# Shaping an antibody interface on D-dopachrome decarboxylase

A lone phenylalanine sits among acidic and basic side chains at a largely helical site on D-dopachrome decarboxylase from lampreys (Petromyzontidae). The binder facing it is an antibody Fv.

Target: MPFIEIATNLKPETFTESLLKKFAAEAAVALSKPPERINIAVHAGQLLYQALSSAPCVHVKVSAIAVVGSAEQNREHSARLTDFLSTELGLPKDRILLTFHPLESWQVGKMGTVMTFL

Starting Fv: VH: QVQLQESGPGLVKPSETLSVTCTVSGGSSSSSRLEDGWIRQPPGKGLEWIGSIYQYVVTEYNPSLKSRVTISVDTSKNQFSLKLSSVTAADTAVYYCARDEYKVSLSPGPGTHGAFQHWGQGTLVTVSS VL: DIQMTQSPSTLSASVGDSVTITCRASQSVRFKLAWYQQKPGKAPKLLIYKAKYLYSGVPSRFSGSGSGTEFTLTISSLQPDDFATYYCQQSDGDQETFGQGTKLEIK

Structure prediction before any mutation:
Amino acid sequence: MPFIEIATNLKPETFTESLLKKFAAEAAVALSKPPERINIAVHAGQLLYQALSSAPCVHVKVSAIAVVGSAEQNREHSARLTDFLSTELGLPKDRILLTFHPLESWQVGKMGTVMTFL
Amino acid sequence: QVQLQESGPGLVKPSETLSVTCTVSGGSSSSSRLEDGWIRQPPGKGLEWIGSIYQYVVTEYNPSLKSRVTISVDTSKNQFSLKLSSVTAADTAVYYCARDEYKVSLSPGPGTHGAFQHWGQGTLVTVSS
Amino acid sequence: DIQMTQSPSTLSASVGDSVTITCRASQSVRFKLAWYQQKPGKAPKLLIYKAKYLYSGVPSRFSGSGSGTEFTLTISSLQPDDFATYYCQQSDGDQETFGQGTKLEIK
Repeated sequence: MPFIEIATNLKPETFTESLLKKFAAEAAVALSKPPERINIAVHAGQLLYQALSSAPCVHVKVSAIAVVGSAEQNREHSARLTDFLSTELGLPKDRILLTFHPLESWQVGKMGTVMTFL
Repeated sequence: QVQLQESGPGLVKPSETLSVTCTVSGGSSSSSRLEDGWIRQPPGKGLEWIGSIYQYVVTEYNPSLKSRVTISVDTSKNQFSLKLSSVTAADTAVYYCARDEYKVSLSPGPGTHGAFQHWGQGTLVTVSS
Repeated sequence: DIQMTQSPSTLSASVGDSVTITCRASQSVRFKLAWYQQKPGKAPKLLIYKAKYLYSGVPSRFSGSGSGTEFTLTISSLQPDDFATYYCQQSDGDQETFGQGTKLEIK
């Protein structure tokens, strides 16, 4: 049950349903999860400051059970997701930052319970 | 080198379903990003995009054809297929399959493609009684 | 729906000339524009992607420019092999649209 939060100073109109579907497909490949299990929230139009600049940028938080726990895994995730966002948004790759947050099943609520019991 | 080949009946009766299959050889790696598309060209006319499937899961269709079109994938056979229902003479065209494929890159360069690099040779499908 | 209009529809030129073909979008397609070459009886070939980048193996006499709604393909020092039909294609959003084509003929 991956959760992906995007914070960006780009306008909300940039994040069309088509873009989000394709990003979910990319995240599914990266994280080895079904695309229907990818959850995306976009916080557009934000005040962001990166590398002493407010130029267009994207900050991505990836939270997931079992698949973001090592440098080797996260290097591959970072490469695929950064390449997609750079390509689709027209941003230099150094304007895209990611953080990875391992989750345990008991930290993920669904259907009024936690993933431990589902 | 990626190669695409269309196959299917060259003749379809009006009101029936047109079906074309694209077989991909030369393979792609798991690190590639893929978009597979169907494009048609009526004799003597321009190119018309029919639809595409991104990463084998996200389909998008030409709004004018959307009610009649289905694109499907069989990854075990390296094939993707087009079905166009309720055909008329206006659906007579050369049907092309195409692929946008590129390897995910760590370099800071200009990024990836956004266009079809690989095309089949096309197959003429005629809708006639 | 996004419409792509190419001009001119037909262009006559001689070997050695430079020519420009334009493509206008009915709304912004940002940088999501490609150019293709097609010869009779053959599949299209990719020339330019992302408005300005030359695809591998394409001669440097081809160049692309533009963004938003206005795009150009320039062919400098025309060769005999360049007489063909040229299509632009946008791929922004959830649909793709080809221009109607520009036929480049030998004068």

All structures and effects here are computed, not measured, by comparing how a structure prediction model rates each interface. Binder residues are marked HC (heavy chain) or LC (light chain) and numbered sequentially along each chain. Unmarked residues, such as that phenylalanine, F84, belong to the target. Each round modifies the current lead, initially the starting Fv, and is judged against it.

## The rim and the groove around F84

Round 1 combines HC S105→R, HC T112→H and LC R30→T. HC S105 makes a backbone hydrogen bond to K93, LC R30 bonds to the backbone of E88, and HC T112 has no stable partner. The predicted effect is negative. Both bonds disappear, perhaps because threonine is too short to reach E88 and arginine is unwelcome beside the positive K93.

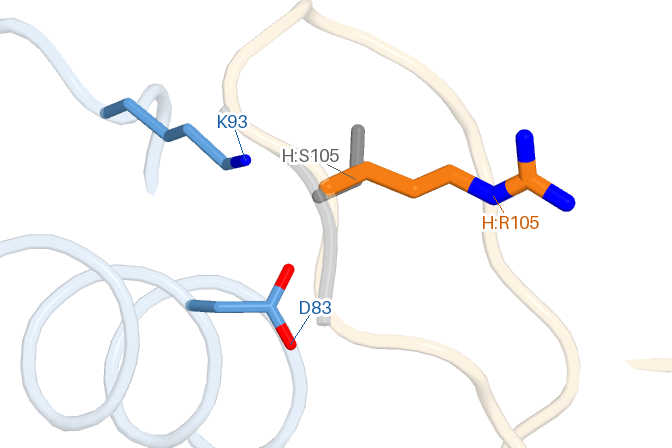
HC S105→R beside D83 and K93, with the old side chain gray, the new one orange and target residues blue. These views use one predicted model apiece and draw its polar contacts as dashes; the text goes by what most predictions agree on, which may be fewer bonds.

Round 2 brings HC Y54→E, HC S107→Y, HC G111→E and LC K50→H. HC Y54 lies against K22, A25, E26 and F84 and hydrogen-bonds to E26. HC S107 bonds through backbone to K93, while the other two graze T87. Predicted binding is far weaker. The variant cannot be placed reliably, but trading an aromatic ring for a negative charge beside E26 is a plausible cause.

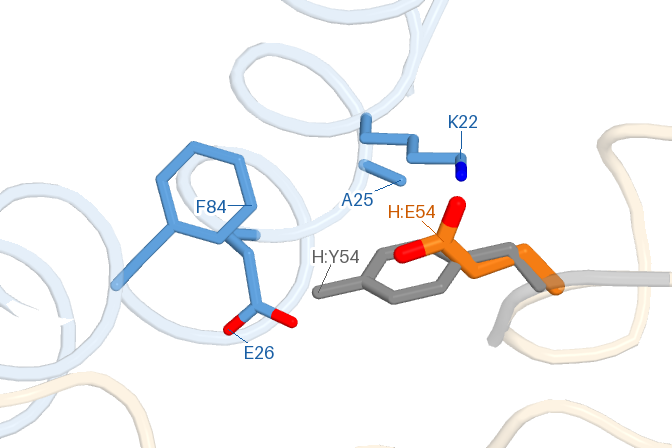
HC Y54→E near K22, A25, E26 and F84, with the variant overlaid on the earlier pose.

In round 3 the swaps are HC Q55→H, LC F31→T and LC K50→S. HC Q55 brushes A25, E26, V29 and R80, LC F31 covers L89 and G90, and LC K50 grazes T87. Predicted affinity decreases. The histidine packs against A25 and V29 and bonds to E26, but both new LC residues lose touch with the target. Giving up the ring over L89 may outweigh the gain.

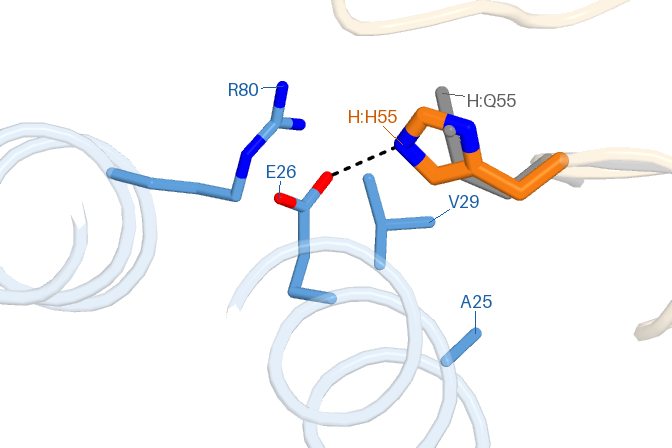
HC Q55→H with A25, E26, V29 and R80.

## The R80 helix and the lysines at the edge

Round 4 introduces HC V104→I, HC L106→Y, LC D92→F and LC D94→S. HC V104 rests on A79, R80 and D83, and HC L106 on A79. LC D92 has no lasting contact, and LC D94 skims S18. The combination is predicted to be beneficial, and all four swaps enter the current lead.

The isoleucine keeps R80 and D83, the tyrosine keeps A79, and LC F92 now packs against T16. Elsewhere, HC E35 pairs with K22, HC Y102 bonds to T87, and LC R30 shifts to the backbone of L89. Added nonpolar contact probably helps, though no single swap can take the credit.

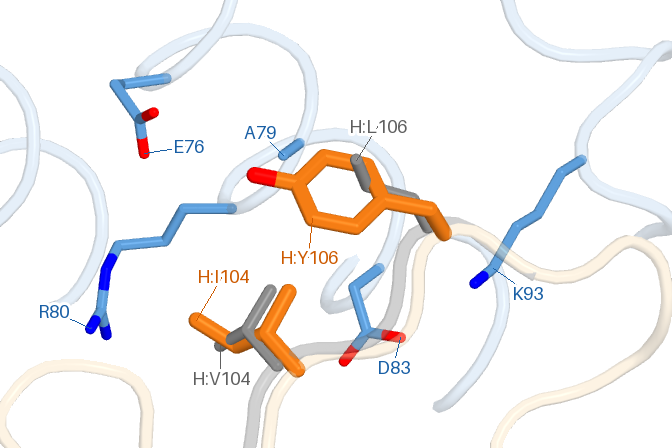
HC V104→I and HC L106→Y with E76, A79, R80, D83 and K93.

Round 5 tests HC S30→E, HC V58→E and LC R30→S. The old residues provide, respectively, a backbone bond to R80, packing against K21 and the bond to L89. This variant is inferior by the score. Both bonds vanish, and neither new glutamate forms a salt bridge, although HC E58 still lies against K21. Placing an acid near a base is evidently not enough to pair them.

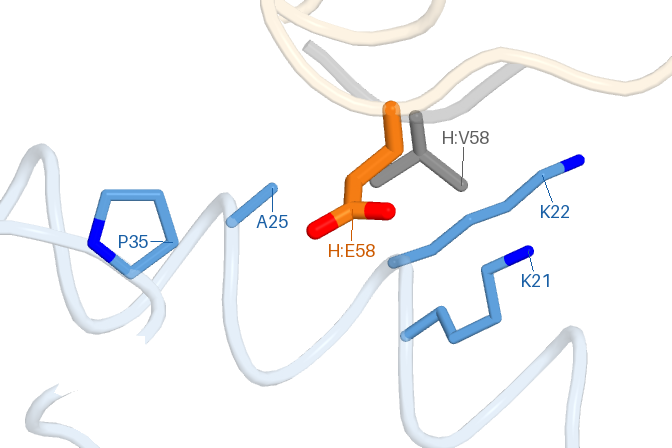
HC V58→E with K21, K22, A25 and P35.

Round 6 makes HC E60→P, HC I104→W, HC G111→P and LC G93→A. HC E60 engages S18 and K22, HC I104 covers R80 and D83, HC G111 skims S86 and T87, and LC G93 makes a backbone bond to S18. Predicted affinity decreases sharply. Tryptophan keeps the packing and adds A79, but both bonds to S18 and the HC E60 salt bridge are gone. The prolines, which touch nothing steadily, may also distort the backbone.

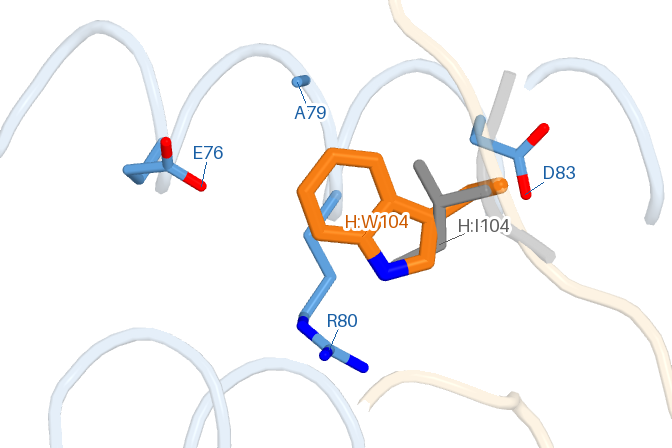
HC I104→W with E76, A79, R80 and D83.

Round 7 applies HC G109→D, HC H113→I, HC Q117→N and LC Q95→D. HC G109 brushes S86 and K93, HC H113 leans on T87, and the other two have no steady contact. The set is predicted to be deleterious. HC I113 leaves T87, and the bonds to that residue from HC Y102 and LC K50 also go. New salt bridges elsewhere apparently do not compensate.

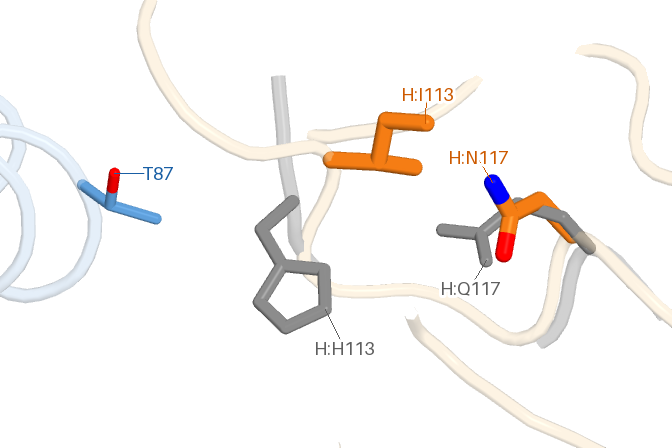
HC H113→I and HC Q117→N with T87.

## The acidic patch and its neighbors

Round 8 consists of HC S31→M, HC I104→E and LC K32→Y. HC S31 grazes R80, HC I104 packs against R80 and D83, and LC K32 holds E88 by packing, a salt bridge and a backbone bond. The predicted effect is strongly negative. HC E104 pairs with K93 but sits close to the like charge of D83, and LC Y32 keeps only the backbone bond. Both swaps likely worsen the electrostatic match.

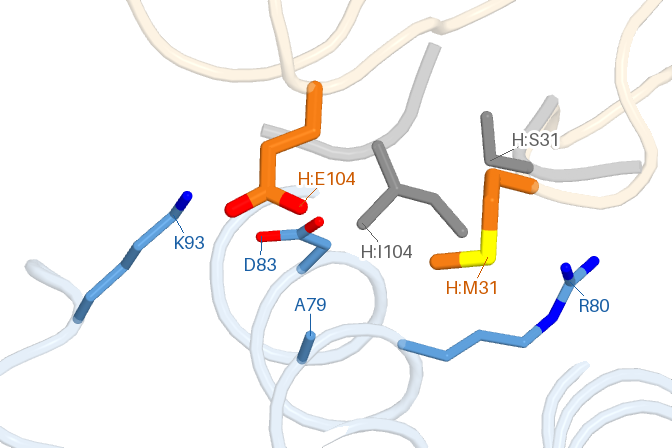
HC I104→E and HC S31→M with A79, R80, D83 and K93.

Round 9 joins HC S30→N, HC R33→W, HC V58→T and HC Y106→T. HC R33 lies across E26, D83 and F84, forming a salt bridge with D83. The others contact R80, K21 and A79, respectively. By the score, the result is far inferior. No dependable pose emerges, so one can only suspect that a bulky, neutral ring fits poorly between the two acids.

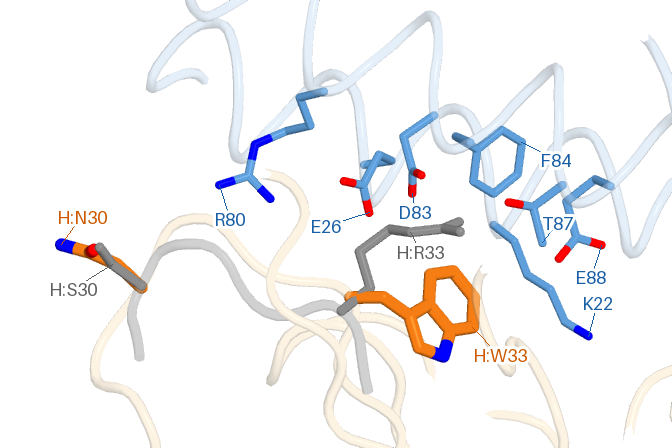
HC R33→W and HC S30→N with K22, E26, R80, D83, F84, T87 and E88.

Round 10 alters the third HC loop with HC G109→E, HC G111→S and HC G114→L. The first two glycines skim S86 and, respectively, K93 and T87, while the third has no stable partner. Predicted affinity increases, and the current lead takes all three swaps.

HC S111 hydrogen-bonds to D83 and HC L114 packs against T87, whereas HC E109 only grazes K93. The new contacts seem to outweigh bonds lost by HC Y102 and LC K50. Replacing glycines may also steady the loop.

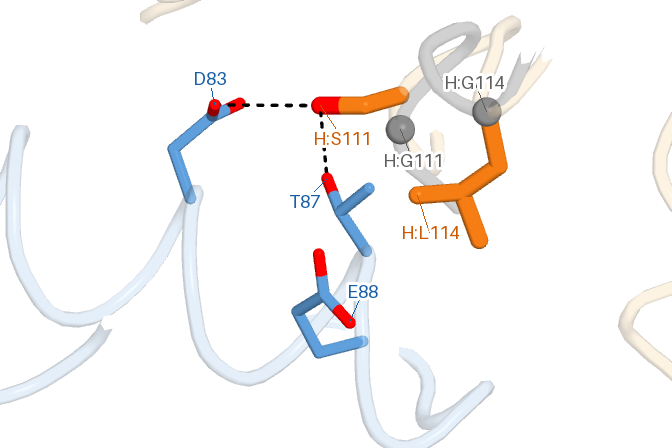
HC G111→S and HC G114→L with D83, T87 and E88.

Round 11 tries HC R33→H, HC E109→W and LC S94→R. HC R33 now bonds to T87 as well as contacting E26, D83 and F84, while the other two brush K93 and S18, respectively. Predicted binding is weaker. Histidine keeps the packing and hydrogen-bonds to both acids, but forms no salt bridge, suggesting that a full positive charge matters here. Both salt bridges to K22 are lost too.

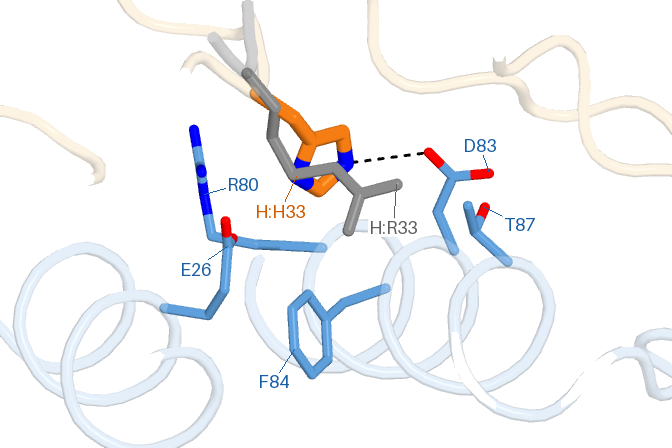
HC R33→H with E26, R80, D83, F84 and T87.

Round 12 uses HC R33→N, HC Y106→D and HC E109→Q. HC R33 spans the same acids, HC Y106 covers A79 and bonds to E76, and HC E109 skims K93. These swaps are predicted to be deleterious. Asparagine makes only glancing contact with E26 and F84, and the other two disengage. Arginine's reach and charge again seem hard to replace, though losing the tyrosine may contribute.

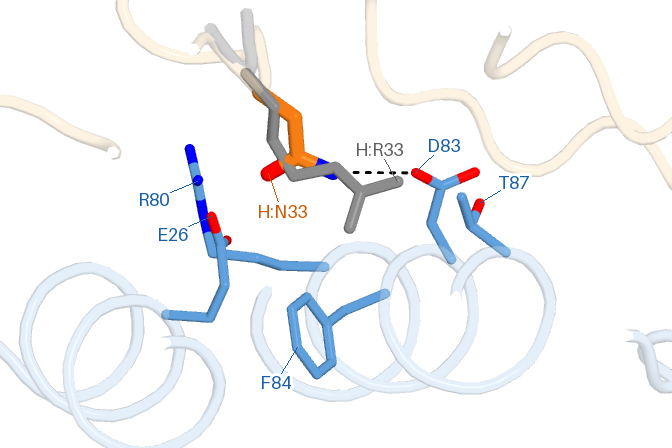
HC R33→N with E26, R80, D83, F84 and T87.

## From T16 and E26 across to T87

Round 13 groups HC S31→L, HC Y54→T, HC P110→L and LC G93→F. HC Y54 fills its place by K22, A25, E26 and F84, and LC G93 bonds to S18. HC S31 and HC P110 graze R80 and S86, respectively. Predicted binding is much weaker. Threonine scarcely reaches K22 and A25, and HC R33 loses its grip on D83. LC F93 gains T16 but gives up S18. As in round 2, removing the tyrosine ring is a likely cost.

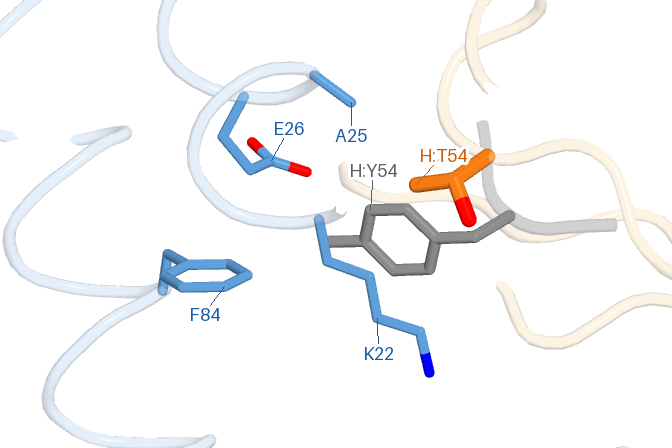
HC Y54→T with K22, A25, E26 and F84.

Round 14 comprises HC Q55→S, HC L114→F and LC F92→G. The old residues pack against E26, T87 and T16, respectively, and HC Q55 also bonds to E26. The predicted effect is heavily negative. Serine preserves the bond without the packing, and HC F114 extends to E88, but LC G92 leaves T16 uncovered. That gap, together with lost salt bridges to K22, may explain the drop.

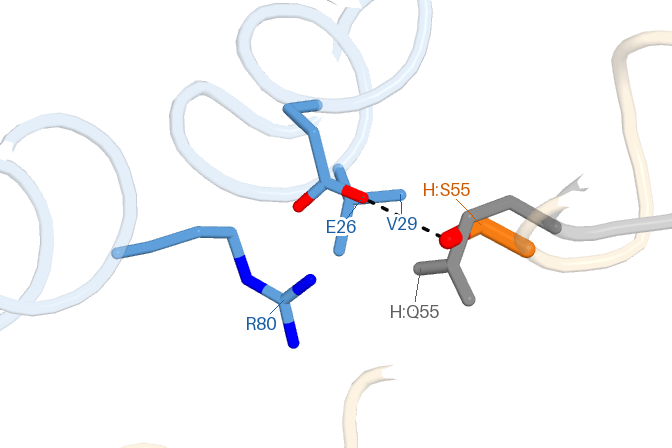
HC Q55→S with E26, V29 and R80.

Round 15 makes HC T112→G, LC Q95→P and LC E96→W, at positions with no lasting target contact. The variant is superior by the score and becomes the current lead. HC G112 merely grazes T87, LC W96 brushes K22, and LC P95 has no partner, so direct contacts explain little. The effect may be indirect: HC R33 regains a salt bridge with E26 and HC V57 settles against A25 and P35, although some polar contacts elsewhere are lost.

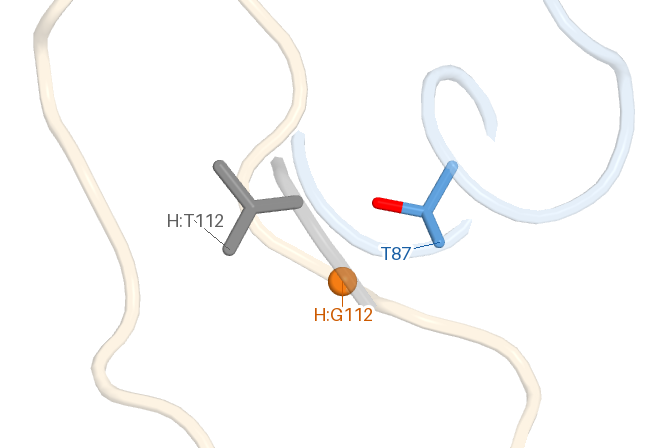
HC T112→G beside T87, with the previous binder overlaid on the new pose.

## The whole interface

The best design carries the swaps of rounds 4, 10 and 15. Its interface is modelled with confidence, and its predicted binding is far stronger than that of the starting Fv.

Final Fv: VH: QVQLQESGPGLVKPSETLSVTCTVSGGSSSSSRLEDGWIRQPPGKGLEWIGSIYQYVVTEYNPSLKSRVTISVDTSKNQFSLKLSSVTAADTAVYYCARDEYKISYSPEPSGHLAFQHWGQGTLVTVSS VL: DIQMTQSPSTLSASVGDSVTITCRASQSVRFKLAWYQQKPGKAPKLLIYKAKYLYSGVPSRFSGSGSGTEFTLTISSLQPDDFATYYCQQSFGSPWTFGQGTKLEIK

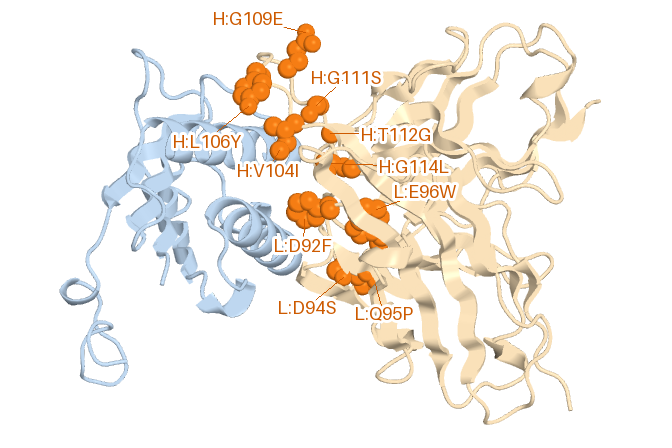
The final complex, with the target pale blue, the binder pale orange and side chains that differ from the start as orange spheres.

Since swaps always come in groups, preferences at single positions remain inferences. At the center, the predictions favor a long positive side chain, HC R33, pairing with E26 and D83, and a hydrogen-bonding aromatic, HC Y54, beside it on F84. Along the R80 helix they favor aliphatic packing from HC I104 and HC L114, a ring over A79 from HC Y106, and a small donor for D83 in HC S111.

At the edges, they favor aromatics over L89 and T16 (LC F31 and LC F92), a positive partner for E88 (LC K32) and a long donor reaching the L89 backbone (LC R30). Acids near K22 and S18 (HC E35 and HC E60) and serines with backbone bonds to K93 (HC S105 and HC S107) complete the set. The predictions disfavor neutralizing HC R33, shrinking the contacting aromatics, and placing acids at HC 54 or HC 104, against E26 or D83.